The target was a DUF5655 domain-containing protein from Actinomycetes, possibly a single domain of the full protein, and the design was a 63-residue helical minibinder.

Target sequence: MSAILDGMPTRWTCPRCDREFARAGQGHTCVPGCTVEETFAGKAPWQRSVYDAVLEHLRTLGDVHEDAVKVGVFLKRDRKLAELRPRSRDVLVYLWLPSPVETARIAPASWASGPRVGHKLSLRAVSDVDDEVRGWLTAAFAVS

Starting binder sequence: QEERIDEALFFIEGGQIPPSDEFVKKLIQILENPELVKRLSEETRKRIEKVVREYLEKKRASQ

Modelled complex:
Amino acid sequence: MSAILDGMPTRWTCPRCDREFARAGQGHTCVPGCTVEETFAGKAPWQRSVYDAVLEHLRTLGDVHEDAVKVGVFLKRDRKLAELRPRSRDVLVYLWLPSPVETARIAPASWASGPRVGHKLSLRAVSDVDDEVRGWLTAAFAVS
Amino acid sequence: QEERIDEALFFIEGGQIPPSDEFVKKLIQILENPELVKRLSEETRKRIEKVVREYLEKKRASQ
């Protein structure tokens, strides 16, 4: 098999949950994977549109693996760059950024130590995926 | 591992898995350790506290 078939290291598929991870035997919360369509089944169309707008921006930067589970989607390169969960009134987003950022829209939401800092963001309409949010997505992509 | 804790919190908050007794014990141990608590963002501390509180309330109600 060609070492350059996809230009990226081969991901490992967990035999228990069928989800893909960067490294063989990678520790994870082992719950069943599903399709993105299944994650958003029964959710409002605008919530799927928010998700699609996030992916549209990220795909201008490069390939992203969509690791879907019932309650949300983890977005991954070598590492997870984002988590999205549709909720009744928003799409909750966690992003891993190179340094802490705190504004009216985004705040640190992980442990204070480590090379990346998780952040919490709430998107309530497709228009919330604006230049500011796209900037944060770009930053998260760059360090993943 | 902190990243593993964050991931588990996501599943628990979304209602895909319940928190286990052992996971909640770990969260309580974190909250009782001042050195670990100071490493938490305000948001993460609130997430942990909420999971612990809801778990204990549920156990009390089901006794």
């Amino acid at each position: 098999m060609s070492a350059i078939l996809d230009g990226m290291p081969t991901r490992w598929t967990c035999p228990r949950c069928d989800r893909e991870f960067a490294r063989a035997g990678q520790g994870h919360t082992c719950v069943p994977g599903c399709t993105v369509e299944e994650t958003f089944a029964g959710k409002a169309p605008w919530q799927r549109s928010v998700y699609d707008a996030v992916l549209e921006h990220l795909r201008t930067l490069g390939d992203v693996h969509e690791d879907a589970v019932k309650v949300g989607v983890f977005l991954k390169r070598d590492r997870k760059l984002a988590e999205l969960r549709p909720r009744s009134r928003d799409v909750l987003v966690y992003l891993w950024l190179p340094s802490p950022v705190e504004t009216a829209r985004i705040a640190p939401a992980s442990w204070a130590s480590g090379p990346r800092v998780g952040h919490k963001l709430s998107l309530r309409a497709v228009s919330d995926v604006d230049d500011e949010v796209r900037g944060w997505l770009t930053a998260a992509f760059a360090v993943s | 591992q902190e990243e593993r804790i964050d991931e588990a919190l996501f599943f628990i908050e979304g209602g895909q898995i319940p928190p286990s007794d052992e996971f909640v014990k770990k969260l309580i141990q974190i909250l009782e350790n001042p050195e670990l608590v100071k490493r938490l963002s305000e948001e993460t501390r609130k997430r942990i506290e909420k999971v612990v509180r809801e778990y204990l309330e549920k156990k009390r109600a089901s006794q």

The site on the target comprised a strand surface bearing Val69, Phe74, Arg85, Tyr94 and Trp96, together with loops that included Gln26–Thr29 and Pro108–Gly114. Every structure and effect reported here came from a prediction model, and none was measured. Each mutant was made from, and compared with, the best design so far, termed the template.

## Mutant 1: E2M and Q16L

The E2M/Q16L variant was predicted to bind the target worse. In the binder's first helix, Met2 lay against target Trp111 as Glu2 had. In the following loop, Leu16 made nonpolar contacts with target Val31, Val69 and Val71 but could not reproduce the hydrogen bonds from Gln16 to the backbone of target Lys70 and Val71. That loss was a plausible cause, although the edits were not separated.

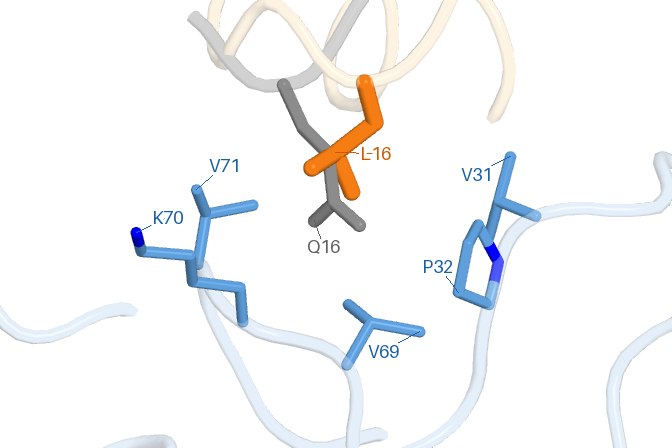
Q16L beside target Val31, Val69, Lys70 and Val71, with the old side chain gray, the new one orange and target residues blue. Each close-up shows one of several predicted models, with close polar atoms joined by dashes; the description keeps to bonds found in a majority of the models.

## Mutant 2: E7K

For E7K, the prediction was a large reduction in binding. Glu7, in helix 1, had formed a salt bridge with target Arg19 and hydrogen bonds with the side chain and backbone of target Thr29. The mutant could not be placed reliably, probably because lysine cannot accept those bonds and would bring a positive charge toward the arginine.

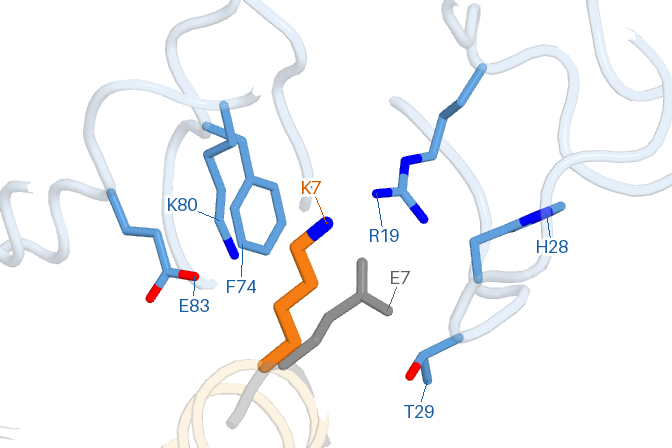
E7K overlaid on the template's pose, with target Arg19, His28 and Thr29.

## Mutant 3: L40Q

Introduced into the template, L40Q was a predicted improvement for binding. Leu40, in the loop before helix 4, had rested on target Trp111. Gln40 kept that contact and added a hydrogen bond to the backbone of target Ala112, suggesting that an amide suited this exposed stretch of main chain.

Binder Asp6 also gained contacts with target Trp96 and Ser110 and a hydrogen bond to the Trp111 backbone, while binder Arg39 and Ser41 lost their bonds to target Ala112 and Ser110, respectively. The mutant became the template.

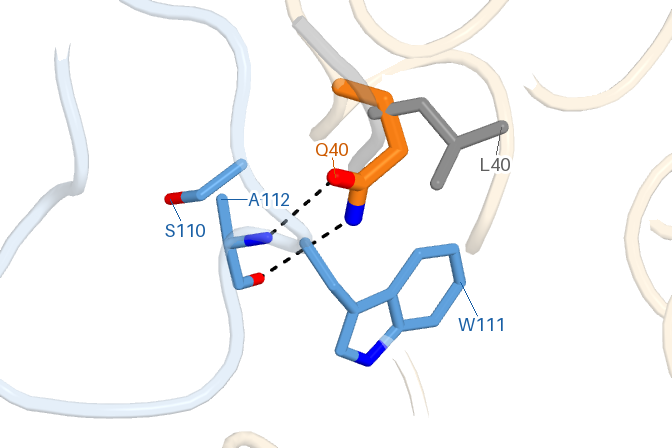
L40Q beside target Ser110, Trp111 and Ala112.

## Mutant 4: F11S and T44I

The F11S/T44I variant was expected to bind far worse. Phe11, in helix 1, had covered target Thr29, Val31, Val69 and Phe74, a largely nonpolar patch that serine is too small to fill. Thr44, in helix 4, had hydrogen-bonded to the backbone of target Ala109 and Ser110, and isoleucine lacks its hydroxyl. No dependable pose emerged, and either edit could have been responsible.

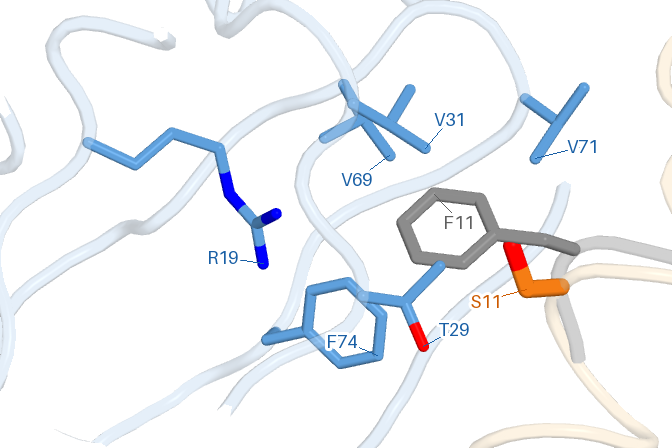
F11S superimposed on the template's pose, with target Thr29, Val31, Val69 and Phe74.

## Mutant 5: E32H

E32H was predicted to leave binding about the same. Neither glutamate nor histidine at this helix 2 position made a lasting contact with the target, which probably explained the tolerance. The edit was not retained.

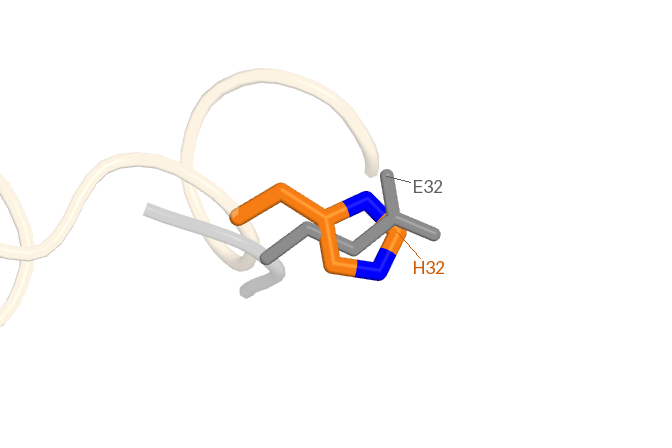
E32H, with no target residue near enough to be drawn.

## Mutant 6: D6E and I30D

Together, D6E and I30D were a setback for predicted binding. In helix 1, Glu6 kept the hydrogen bond to the target Trp111 backbone but lost the contact Asp6 had made with target Trp96. In helix 2, Asp30 only grazed Trp111, where Ile30 had offered a nonpolar surface. Binder Gln40 also lost its hold on target Ala112. This pair alone could not show which edit mattered.

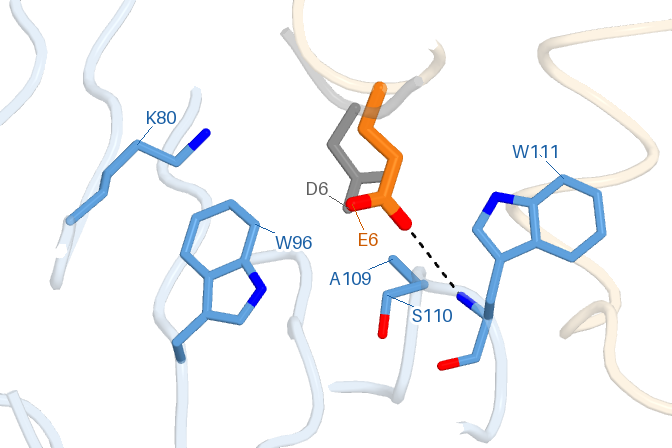
D6E beside target Trp96, Ser110 and Trp111.

## Mutant 7: R47W

The R47W variant was predicted to bind far worse. From helix 4, Arg47 had lain against target Tyr94 and hydrogen-bonded to the target Ala109 backbone. A bulky, rigid indole may have been unable to match that reach, and the modelled complex was too uncertain to interpret.

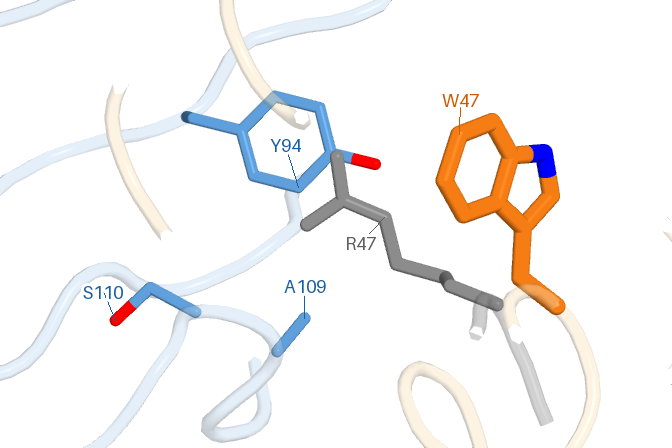
R47W placed on the template's pose, with target Tyr94, Ala109 and Ser110.

## Mutant 8: F10Y and R47A

The prediction for F10Y with R47A was sharply reduced binding. Phe10, in helix 1, had nestled among target Val71, Gly72, Phe74 and Glu83–Arg85, where an added hydroxyl might not fit. Alanine at position 47 removed the side chain that had reached target Tyr94 and Ala109. With no reliable pose, the two effects could not be distinguished.

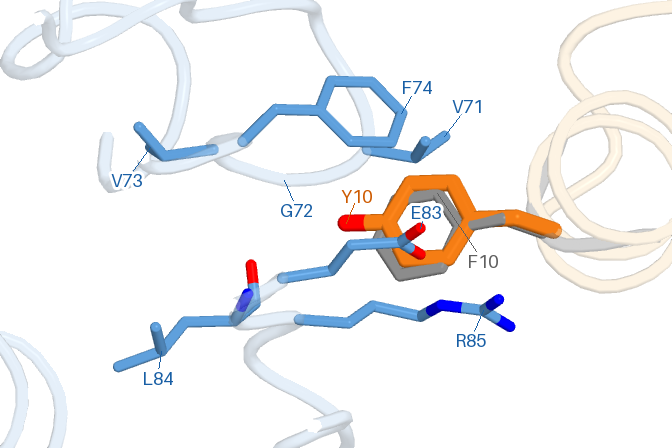
F10Y among target Val71, Gly72, Phe74, Glu83, Leu84 and Arg85.

## Mutant 9: D6F

Introduced alone, D6F was a predicted setback for binding. Phe6 touched only target Ser110, giving up the contacts of Asp6 with target Trp96 and Trp111, including the backbone hydrogen bond. Binder Gln40 lost its bond to target Ala112 as well. Despite the nearby tryptophans, this position appeared to favor a small polar group over a ring.

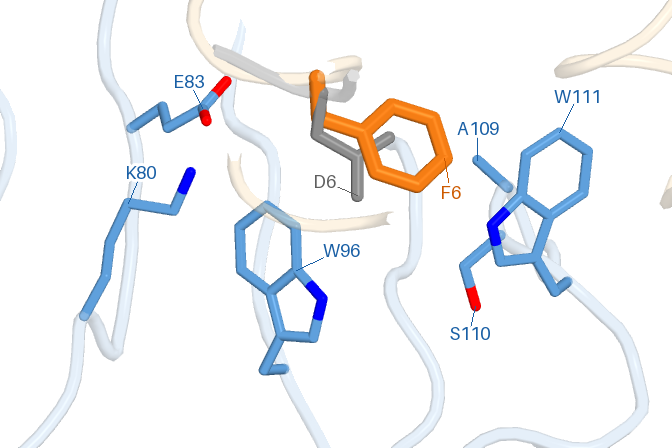
D6F beside target Trp96, Ser110 and Trp111.

## Mutant 10: E2D and R4G

The E2D/R4G variant was computed to bind worse. Asp2 gained a hydrogen bond to target Ser113, which Glu2 had only brushed, whereas Gly4 lost the contact of Arg4 with target Gly27. Glycine may also have loosened the start of helix 1, but neither edit was tested alone.

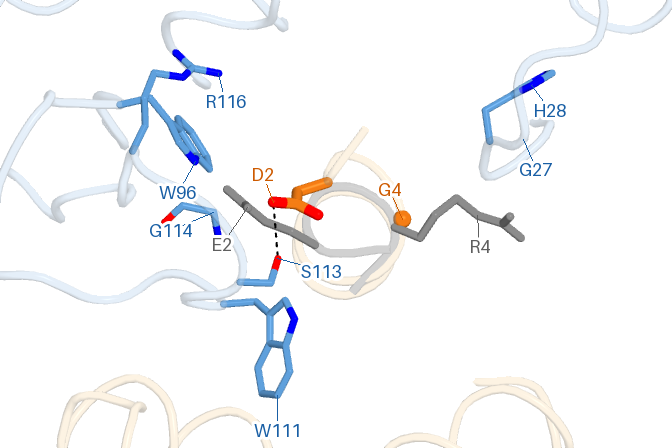
E2D and R4G with target Gly27, His28, Trp111 and Ser113.

## Mutant 11: A8S and Q40R

A8S with Q40R was predicted to reduce binding greatly. Ala8, in helix 1, had made only marginal contact with target Thr29, while Gln40 had engaged target Trp111 and the Ala112 backbone. Arginine may have been too long for that arrangement, though serine could also have weakened the helix. The model found no convincing placement for the mutant.

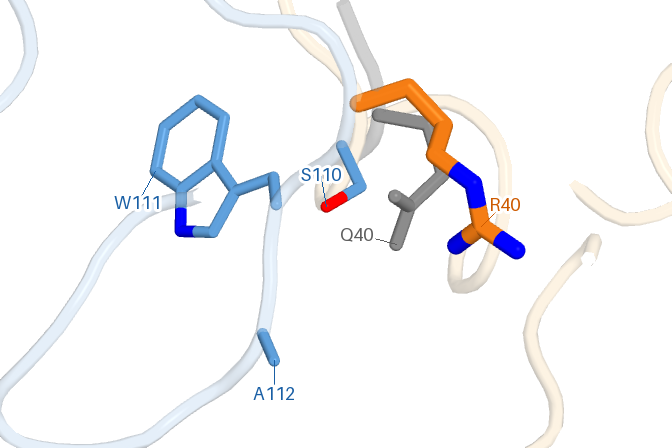
Q40R beside target Ser110, Trp111 and Ala112.

## Mutant 12: D6F and R47L

In combination, D6F and R47L were a major setback for predicted binding. Phe6 touched target Tyr94 and Trp111 but lacked the hydrogen bond of Asp6. Leu47 kept none of the contacts of Arg47, and binder Glu7 lost its salt bridge with target Arg19. Because D6F alone had cost less, replacing the arginine probably added to the damage.

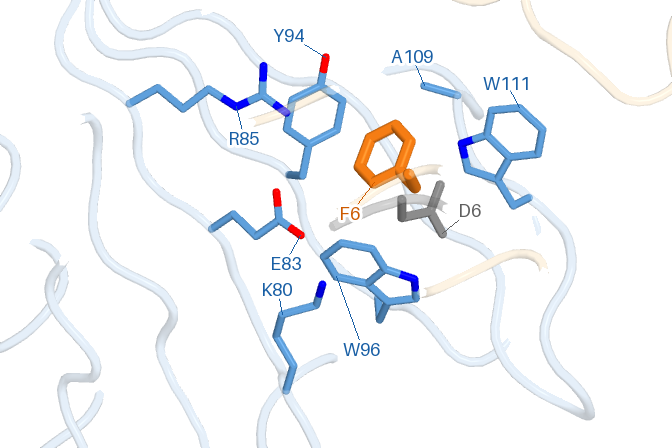
D6F with target Tyr94, Trp96 and Trp111.

## Mutant 13: D6E

The single D6E variant was predicted to bind worse. As in mutant 6, Glu6 kept the bond to the target Trp111 backbone but left target Trp96, and binder Gln40 disengaged from target Ala112. New hydrogen bonds elsewhere, including one from binder Glu2 to target Ser113, did not compensate. With the charge unchanged, the extra methylene was the likely problem.

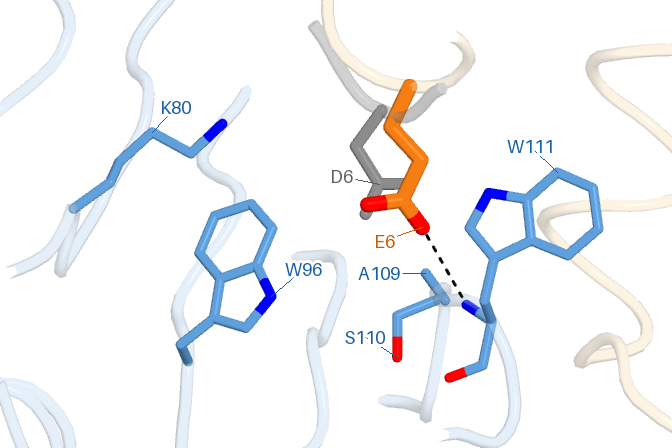
D6E alongside target Trp96, Ala109, Ser110 and Trp111.

## Mutant 14: E13L and E43F

For E13L with E43F, the prediction was much weaker binding. Position 13, in helix 1, barely reached target Arg85 before or after the edit. In helix 4, Phe43 gained contact with target Tyr94 but forfeited the salt bridge from Glu43 to target Lys120. Binder Asp6, Glu7 and Phe10 also lost some packing. Removing acids near basic target residues may have been costly, though neither edit was isolated.

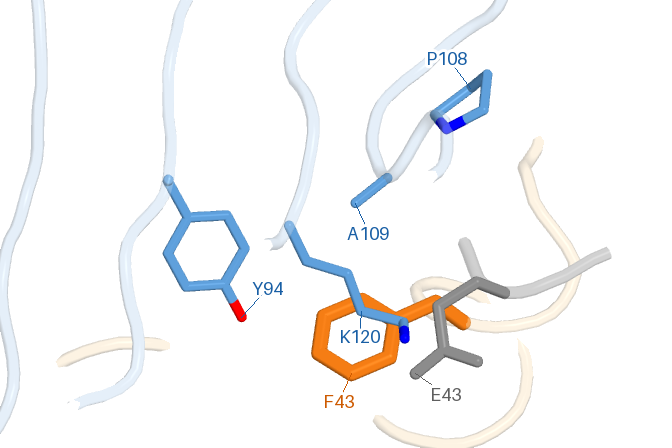
E43F beside target Tyr94, Ala109 and Lys120.

## Mutant 15: Q40L and R47I

Introduced together, Q40L and R47I were a severe predicted setback. The first restored the starting leucine, removing the amide that had bonded to target Ala112, and the second removed the arginine that had reached target Tyr94 and Ala109. The resulting pose was unreliable. Since the starting design had docked with Leu40, R47I was the stronger suspect.

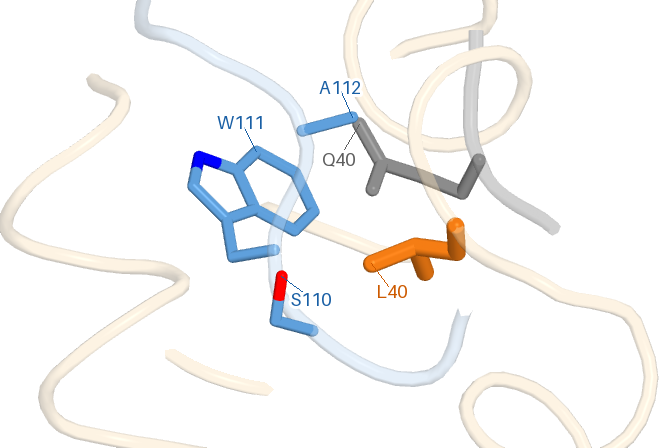
Q40L mapped onto the template's pose, with target Ser110, Trp111 and Ala112.

## Mutant 16: D6N and R39T

The D6N/R39T variant was predicted to bind the target better. Asn6, similar in size to aspartate but uncharged, preserved the contacts with target Trp96, Ser110 and Trp111, including the backbone hydrogen bond. In helix 3, Arg39 had skimmed target Ala112, and Thr39 made no steady contact.

Binder Glu2 gained hydrogen bonds to target Ser113, while binder Thr44 lost its bond to target Ala109. The contacts did not clearly explain the gain, and neither edit could be credited alone. Both were carried into the new template.

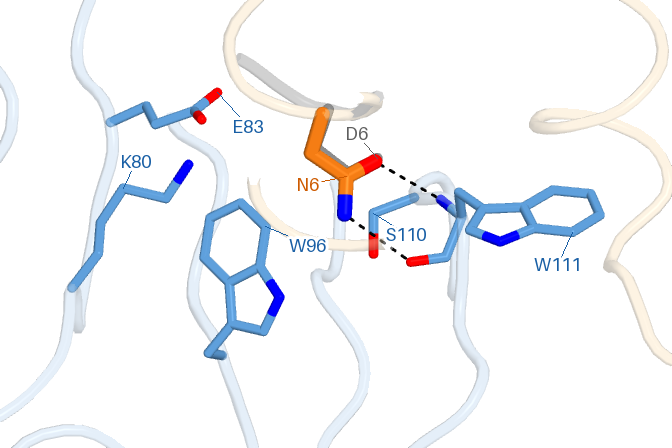
D6N beside target Trp96, Ser110 and Trp111.

## Mutant 17: E2S

E2S had essentially no effect on predicted binding. Ser2 kept the contact with target Trp111 and the hydrogen bond to the target Ser113 side chain. The bonds from Glu2 to the backbone of Ser113 and Gly114 were lost, and so appeared dispensable. The template kept Glu2.

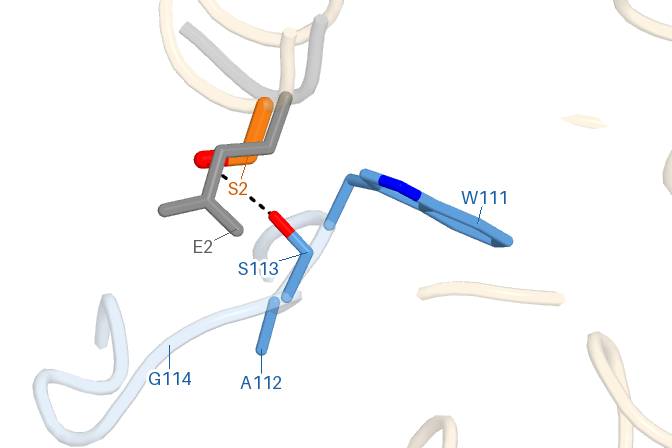
E2S beside target Trp111, Ser113 and Gly114.

## Mutant 18: I5K

Introduced into helix 1, I5K was a large setback for predicted binding. Ile5 had packed against target Trp111, and the mutant could not be docked with confidence. Lysine probably put a flexible, charged side chain where the indole needed compact nonpolar cover.

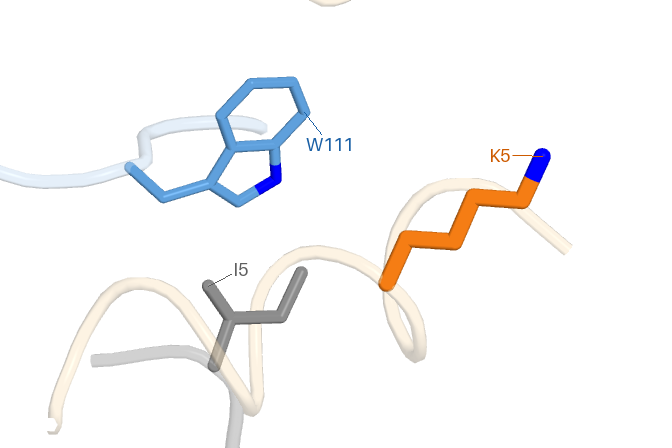
I5K overlaid on the template's pose, with target Trp111.

## Mutant 19: T44E

The T44E variant was predicted to bind far worse. Glu44 touched target Ala109 and Trp111 but lost the hydrogen bond from Thr44 to the target Ser110 backbone. Binder Glu2 also lost its bonds to target Ser113 and Gly114. A longer, charged side chain that cannot donate a hydrogen bond seemed a poor substitute for the threonine.

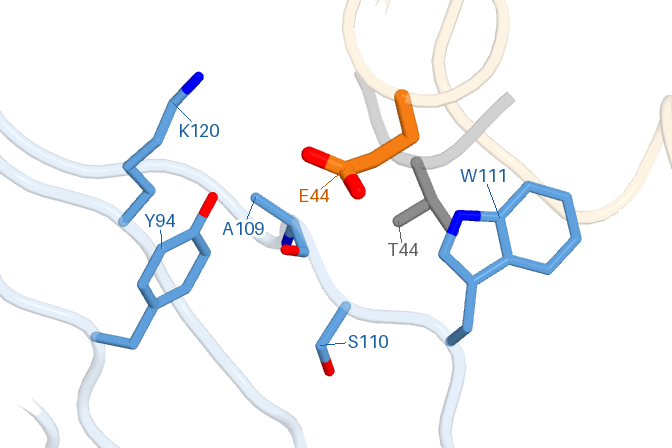
T44E beside target Ala109, Ser110 and Trp111.

## Final design and site preferences

The best design was mutant 16, which carried D6N, R39T and L40Q. It had a confidently modelled interface and was predicted to bind far better than the starting design.

Final binder sequence: QEERINEALFFIEGGQIPPSDEFVKKLIQILENPELVKTQSEETRKRIEKVVREYLEKKRASQ

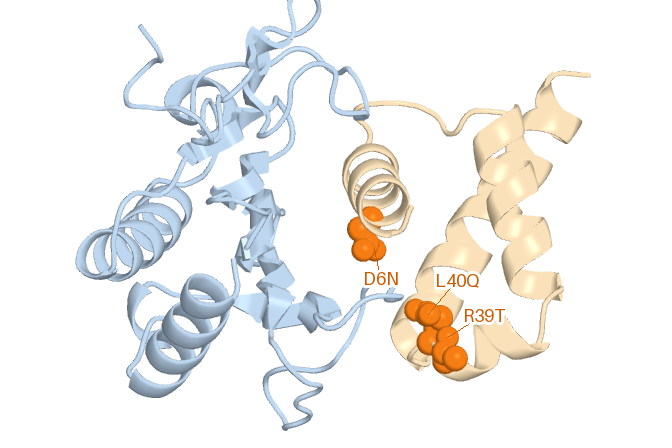
The final complex, with the target pale blue, the binder pale orange and side chains that differ from the start as orange spheres.

The predictions favored nonpolar cover for target Trp111, supplied by binder Ile5, Ile30 and Ile48, with polar side chains bonding to the surrounding loop backbone. These were a short residue at binder position 6, with asparagine in the best design, glutamine at 40 and threonine at 44. Binder Arg47 linked that loop to target Tyr94, and every mutant that replaced it fared far worse.

On the rest of the site, the predictions favored an acid at binder position 7, facing target Arg19 and Thr29. They also supported keeping binder Phe10 and Phe11 on the strand surface, Gln16 at the backbone of target Lys70 and Val71, and Glu43 opposite target Lys120, although these were changed only in paired edits. Binder positions 2 and 32 tolerated serine and histidine, respectively. The changes to avoid, as modelled, were positive charge at 5 or 7, a longer or aromatic side chain at 6, an acid at 44 and loss of the arginine at 47.